# Mutating a minibinder against 4-hydroxythreonine-4-phosphate dehydrogenase 2

The target is 4-hydroxythreonine-4-phosphate dehydrogenase 2 from Enterobacterales.

Target sequence: MANNTIAVTMGDPAGIGPEIIIKALSEGELAGTPAVVVGCLQTLQRIQALEIVPKVELRPILNVSEARFAPGIINVIDEPLEDPAALTPGKVQAQAGDLAYRCVKRATELAMAGEVMAIRHGAAE

Starting binder sequence: MKKKIKVYMDFEEMDSFLKKLVEKSKTGKEFDELFSKGMSIATYDRETGKFVADLSKEGLEILKQ

In silico complex, binder last:
Amino acid sequence: MANNTIAVTMGDPAGIGPEIIIKALSEGELAGTPAVVVGCLQTLQRIQALEIVPKVELRPILNVSEARFAPGIINVIDEPLEDPAALTPGKVQAQAGDLAYRCVKRATELAMAGEVMAIRHGAAE
Amino acid sequence: MKKKIKVYMDFEEMDSFLKKLVEKSKTGKEFDELFSKGMSIATYDRETGKFVADLSKEGLEILKQ
């Protein structure tokens, strides 16, 4: 049942990944694919607030079983930034890499638990 | 001629690969670039307990360190 769900990891919160993921899942190549995003919810909300992507409901979930796969909904398993001060560009390097690692590690754990069948980093390619 | 090699990784190998990517990265952008060059999609095979991915030459070099 949940075997066809994929985990899409967000990548660099300061990069283009958050914008591309929202576009891909709402109207792009991943629209209609049962996918959950593993990433920083706050970052995705910030991108949405810029009104540069289609408007969707960013639905926070704790488990893939809570996901709702419907048009206009993007399910997010939140991996928050550990230190809000890390949003300062000069200090983000280590924490951004840590976030990207944590997102992929969380996705590997979901796959091992049988909640997703695959892990995709980002939405490009 | 770009060639990727199909690789099977258990959790420990996958975690080690990810940690090496972190060590080689100074920014989140560098992590994304190294990850994408090495591997962008991994499928998990529950019967074998292994992740299956197509790795580039760069990805194989990182994995084997």

All structures and binding effects described here are inferred by computation, not observed in experiments.

## 1. K19E, F35M and A42I

Together, K19E, F35M and A42I are predicted to improve binding over the starting design. In binder helix 1, K19 rests against target Y101, which E19 only grazes. In helix 2, the flexible M35 takes over the phenylalanine's contacts with target V104 and H121. In strand 2, I42 keeps the backbone hydrogen bond to target I119.

Elsewhere, binder D15 loses its hydrogen bond to target Y101, binder R46 its bond to the target M112 backbone, and binder I41 its contact with target R120. The contacts do not explain the gain, though isoleucine's preference for strands might contribute. This variant becomes the parent sequence.

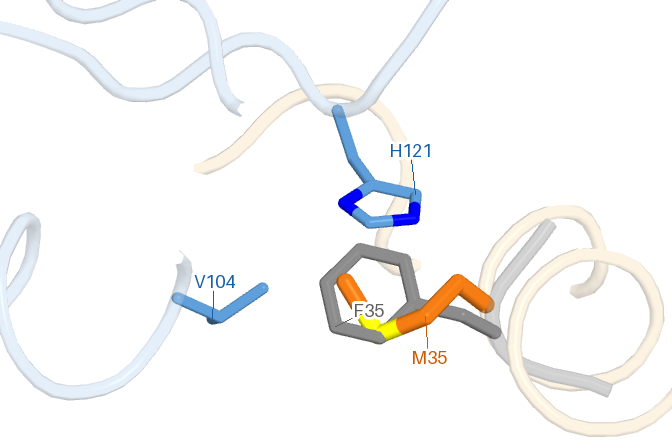
Binder mutation F35M beside target V104 and H121, with the old side chain gray, the new one orange and target residues blue. In every panel, a dashed line is a polar contact in that particular model; a bond that most other predictions lack is treated as absent in the text.

## 2. V22F

V22F outperforms the parent sequence in silico. From helix 1, valine reaches only target Y101, whereas phenylalanine also lies against G97 and D98 of the same target helix. Glycine leaves a helix surface exposed, and covering it with a flat ring plausibly outweighs the lost contact between binder M14 and target T108. V22F is carried forward.

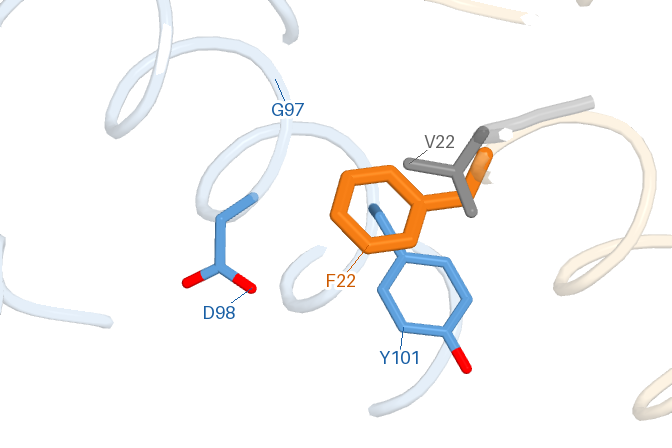
Binder mutation V22F with target G97, D98 and Y101.

## 3. L18T, F22K and T43V

The predicted effect of L18T, F22K and T43V is negative. Binder K22 forms a salt bridge with target D98 and still meets Y101, but leaves G97 uncovered. In helix 1, T18 offers target Y101 and V104 a smaller, more polar side chain. Position 43, in strand 2, only skims target M117 and A118 with either residue.

Reduced hydrophobic burial may be the cost, and neither the salt bridge nor a new hydrogen bond from binder E19 to target Y101 rescues the variant. The parent sequence stays.

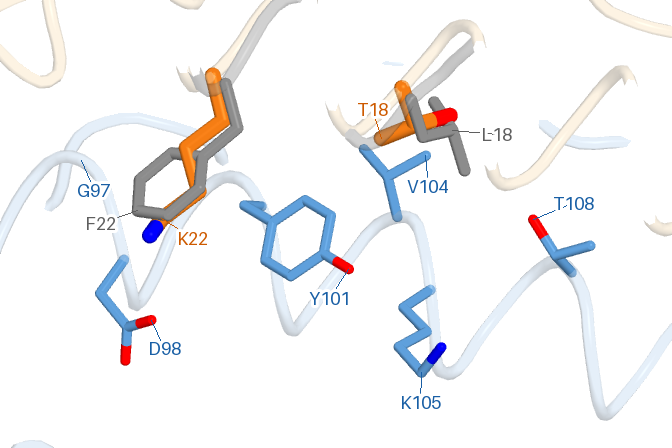
Binder mutations F22K and L18T near target G97, D98, Y101 and V104.

## 4. M14F, L21I and G28A

Combining M14F, L21I and G28A is predicted to be beneficial. In helix 1, F14 sits against target T108, which methionine hardly reaches. In helix 2, the methyl group of A28 turns glycine's glancing contacts into packing with target D12 and A96, and alanine may also steady the helix. Binder position 21 has no lasting target contact before or after.

Binder F11 also gains contact with target T108, and binder I41 with target A118 and R120. In exchange, binder L18 and E19 stop packing against target Y101, and binder K29 loses its backbone hydrogen bond to target D12. No single mutation can take the credit, and all three enter the parent sequence.

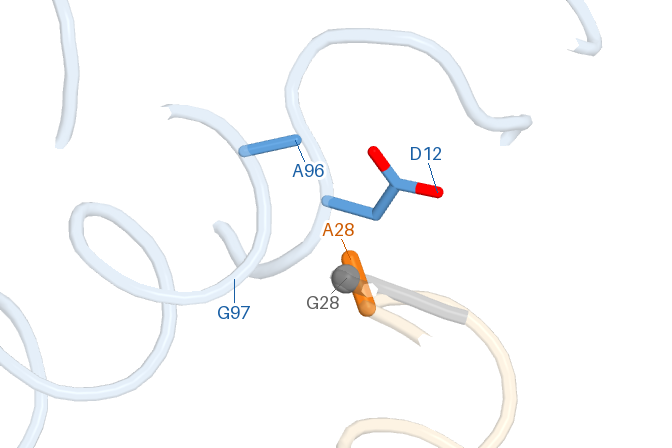
Binder mutation G28A with target D12, A96 and G97.

## 5. Y8I, A28G and T43V

With Y8I, A28G and T43V, the variant underperforms in silico. Returning to glycine removes the packing against target D12 and A96, although binder K29 regains its backbone bond to D12. Binder position 8, in strand 1, makes no stable target contact, and V43 remains peripheral. The missing methyl is a reasonable suspect, but binder I41 also loses target A118, and Y8I could affect the fold. None of these mutations is kept.

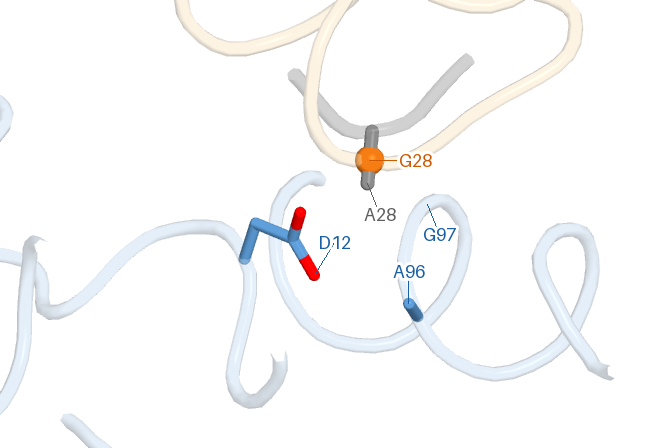
Binder mutation A28G beside target D12, A96 and G97.

## 6. D15E, A28G and T43V

D15E, A28G and T43V are jointly predicted to impair binding. In helix 1, D15 forms a salt bridge with target K105. Glutamate has the same charge but scarcely meets that lysine, suggesting that length matters too. Binder G28 again gives up alanine's packing, so the two losses cannot be separated. The parent sequence is retained.

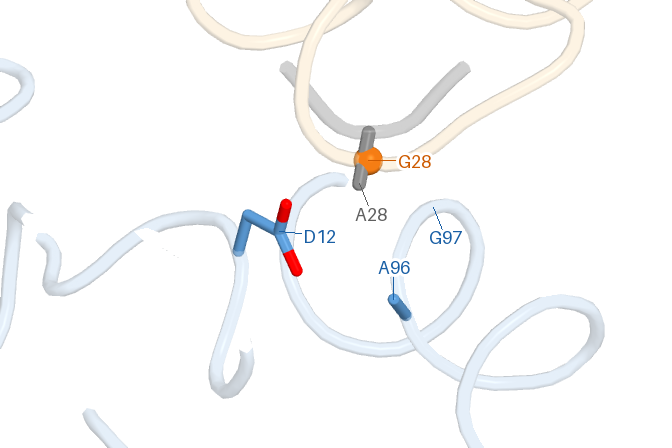
Target D12, A96 and G97 around binder mutation A28G.

## 7. L18T

On its own, L18T is predicted to be deleterious. Both leucine and threonine touch target V104, so the partner is unchanged. The likely difference is the quality of the contact, since a short side chain bearing a hydroxyl is a poorer match for valine. Threonine is also less comfortable in a helix. The binder keeps L18.

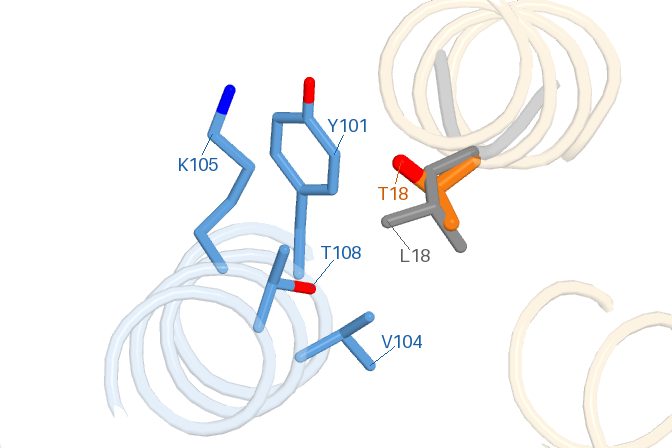
Binder mutation L18T with target Y101, V104, K105 and T108.

## 8. L18T, S36G and T43V

For L18T, S36G and T43V, the predicted effect is strongly negative. Binder T18 keeps target V104 and even adds Y101. Position 36, in helix 2, only brushes target H121 as serine or glycine, and position 43 changes little. These contacts do not account for so large a drop. One possibility is that threonine and glycine weaken both binder helices at once. The variant is dropped.

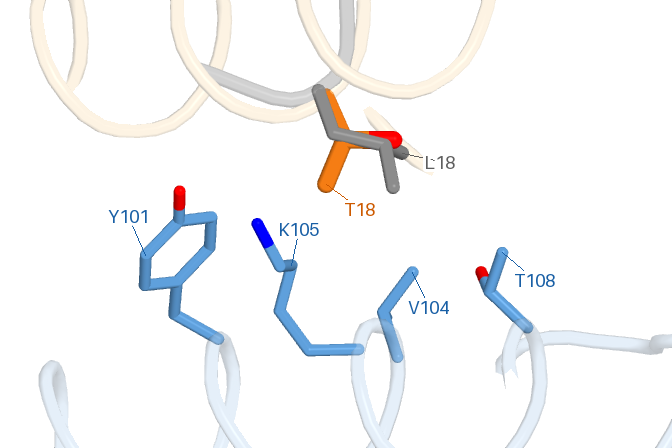
Target Y101, V104, K105 and T108 around binder mutation L18T.

## 9. Y44F, R46K and V52T

The set Y44F, R46K and V52T is predicted to be neutral. In strand 2, F44 preserves tyrosine's packing with target A111 and M112 and its backbone bond to M117, so the hydroxyl appears dispensable. In the following loop, K46 still meets target G114 but lacks arginine's hydrogen bond to the M112 backbone. Position 52, in strand 3, has no persistent target contact either way. The parent sequence is unchanged.

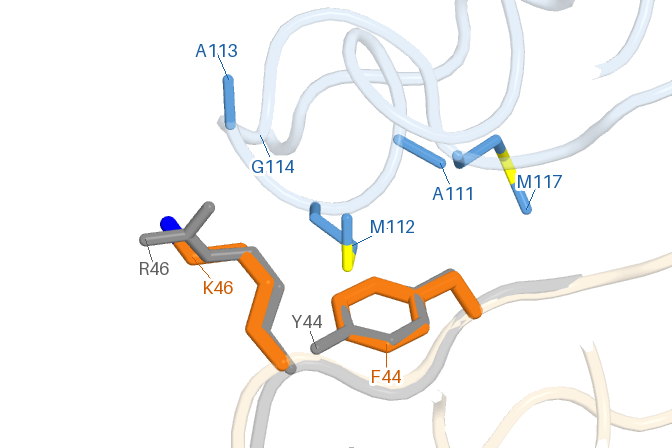
Binder mutations Y44F and R46K near target A111, M112, G114 and M117.

## 10. S36G

S36G alone underperforms the parent sequence in silico. Serine's faint contact with target H121 disappears and binder I41 loses target A118, while binder S40 gains a backbone hydrogen bond to target H121. Because serine contributes so little directly, the penalty may come from glycine loosening helix 2. The binder retains S36.

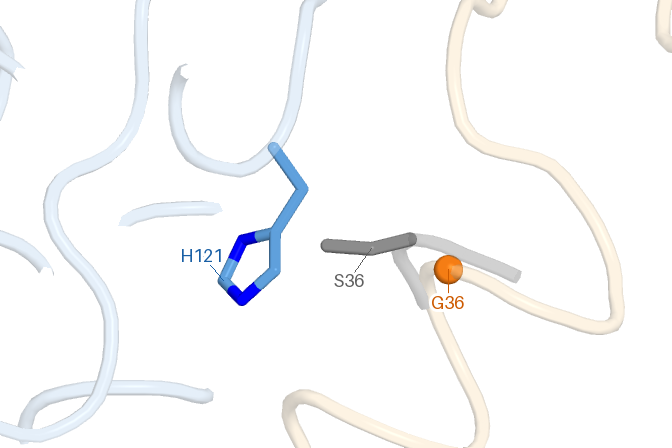
Binder mutation S36G beside target H121.

## 11. E19R, D32G and T43W

E19R, D32G and T43W together are predicted to impair binding severely. In helix 2, D32 nestles against target G11, D12 and H121, hydrogen bonding to the D12 backbone and to H121. Glycine leaves only a trace of the H121 contact.

Binder R19 stays marginal to target Y101, and W43 adds packing against target M117 and A118. Meanwhile, binder F22 and I41 lose target G97 and R120, respectively. Removing the aspartate's hydrogen bonds is the most plausible cause, though it is not isolated here. Nothing is carried forward.

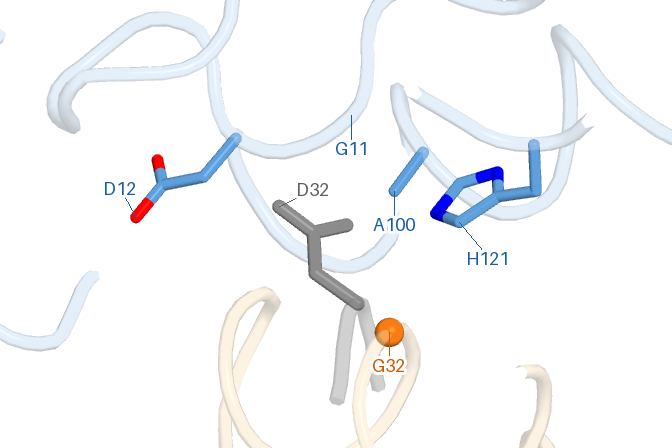
Binder mutation D32G with target G11, D12, A100 and H121.

## 12. A28I, I41L and R46V

The variant carrying A28I, I41L and R46V underperforms by a wide margin in silico. The bulkier I28 keeps target D12 but trades A96 for A100, and binder F22 loses target G97, which could reflect crowding. In the binder's loops, L41 holds target R120 but loses A118, while V46 gives up both the target M112 hydrogen bond and the G114 contact. The cost may be spread over all three sites, and the parent sequence stands.

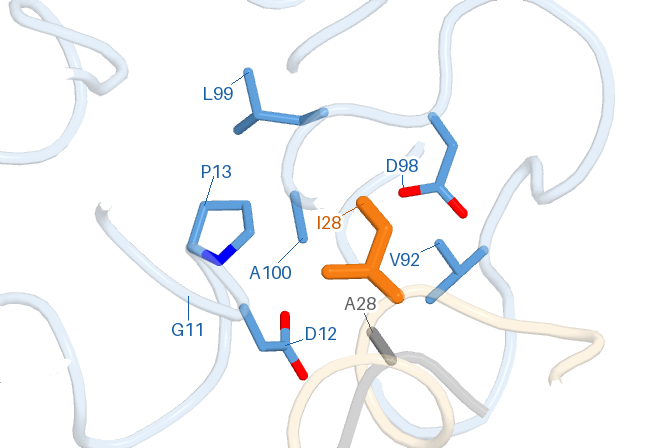
Binder mutation A28I near target G11, D12, V92 and A100.

## 13. D15Q, A28Q and R46I

D15Q, A28Q and R46I are predicted to be deleterious in combination. Binder Q28 reaches target D12, D98 and L99 and hydrogen bonds to the A100 backbone, but loses A96. Uncharged Q15 cannot form the salt bridge with target K105, and I46 barely reaches target M112 and G114. Binder D32 also stops packing against target D12, easing a close approach of like charges. The new contacts apparently fail to repay the losses, and the variant is set aside.

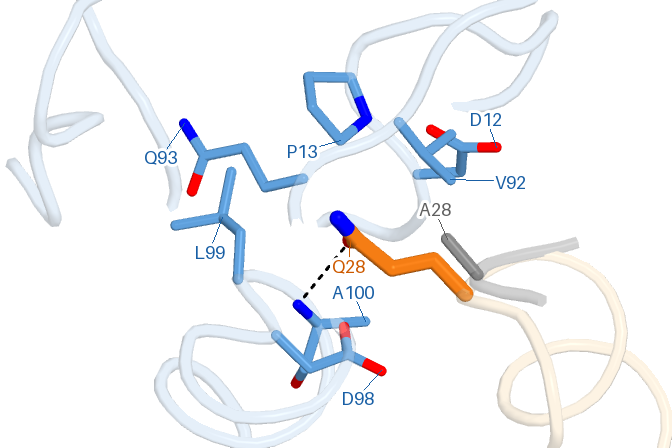
Binder mutation A28Q near target D12, D98, L99 and A100.

## 14. D32P

The predicted effect of D32P is strongly negative. The variant cannot be placed reliably on the target, so its contacts are unknown. Proline lacks the carboxylate that engages the target D12 backbone and H121, and it can distort a helix. Along with variant 11, this suggests that aspartate is valuable here despite the nearby negative charge of target D12. The binder keeps D32.

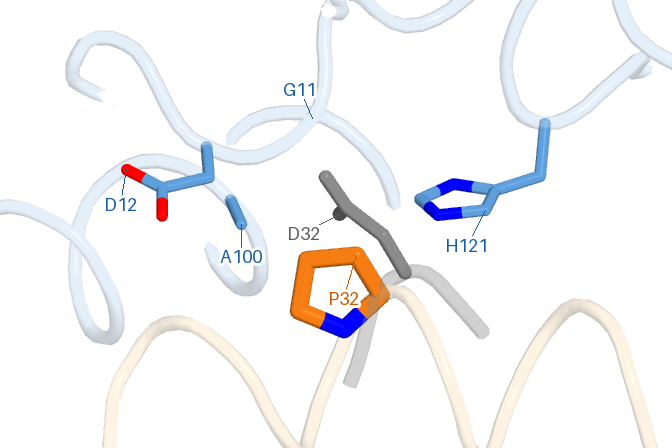
Binder mutation D32P with target G11, D12, A100 and H121.

## 15. L18F

L18F is predicted to be highly deleterious. Leucine contacts target V104, whereas phenylalanine also reaches Y101 and K105. Binder E19 even gains packing and a hydrogen bond with target Y101. Added contacts alone do not explain the result, but the ring may be too bulky for the helices to settle together. Since threonine also underperforms, this site seems to prefer leucine's size and shape, and L18 stays.

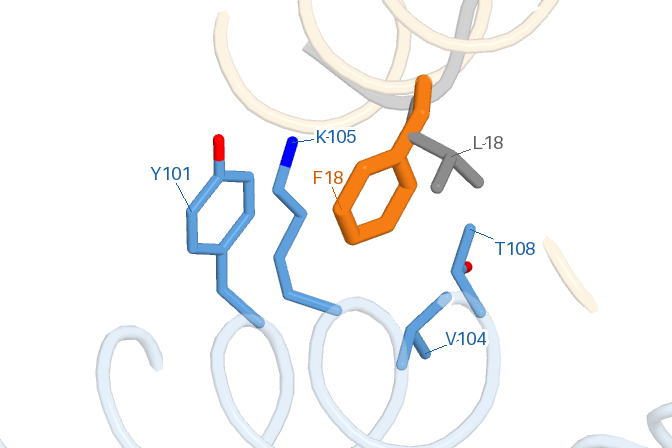
Binder mutation L18F with target Y101, V104, K105 and T108.

## 16. F14Y, I41T and F51L

Introducing F14Y, I41T and F51L is predicted to impair binding greatly. The modelled complex is too uncertain to show new contacts. In the parent sequence, F14 meets target T108, I41 meets target A118 and R120, and F51 in strand 3 covers target T108 and M112. Adding polarity at two hydrophobic sites while shrinking a third may undermine this packing, though no one mutation can be blamed. The variant is not adopted.

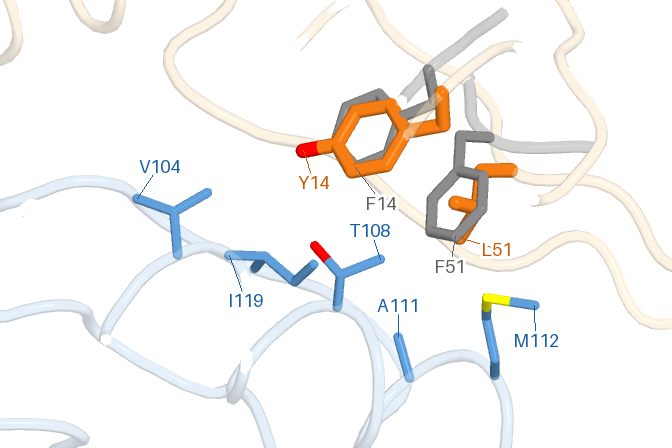
Binder mutations F51L and F14Y near target T108, A111, M112 and I119.

## The best design and what the predictions favor

Variant 4 is the best overall, carrying M14F, K19E, L21I, V22F, G28A, F35M and A42I. It far outperforms the starting design in silico, and its interface is predicted with confidence.

Final binder sequence: MKKKIKVYMDFEEFDSFLEKIFEKSKTAKEFDELMSKGMSIITYDRETGKFVADLSKEGLEILKQ

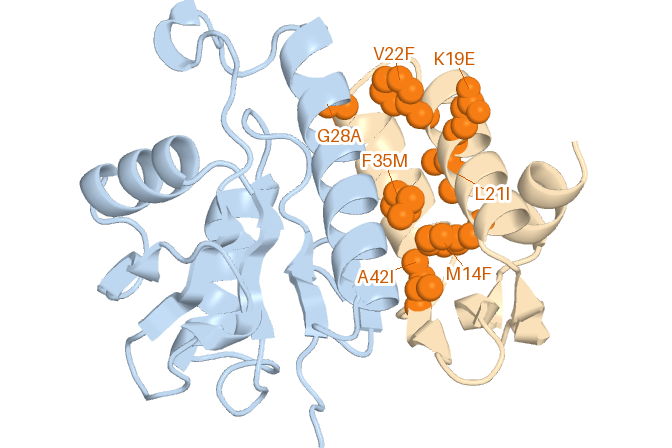
The final complex, with the target pale blue, the binder pale orange and side chains that differ from the start as orange spheres.

Along the target helix from A96 to M112, the predictions favor a closely fitted hydrophobic surface. Binder F11, F14 and F51 gather around target T108, F22 covers target G97 and Y101, and F31 and M35 span target V104 and H121. Leucine is preferred at binder position 18, and the small alanine appears to suit position 28.

At the target's strand, the favored design pairs the backbones of binder I42 and Y44 with target I119 and M117, with binder I41 packing alongside. Either tyrosine or phenylalanine seems acceptable at 44. Among polar contacts, the best supported is binder D32 bonding to target H121 and the D12 backbone. Binder D15 opposite target K105 and a long basic residue at binder position 46 also look useful, although that evidence comes from combined mutations.

The predictions argue against replacing D32, putting threonine or phenylalanine at 18, or placing glycine at 36. Less directly, they disfavor glycine or bulky residues at 28, lysine at 22, and branched hydrophobic residues at 46.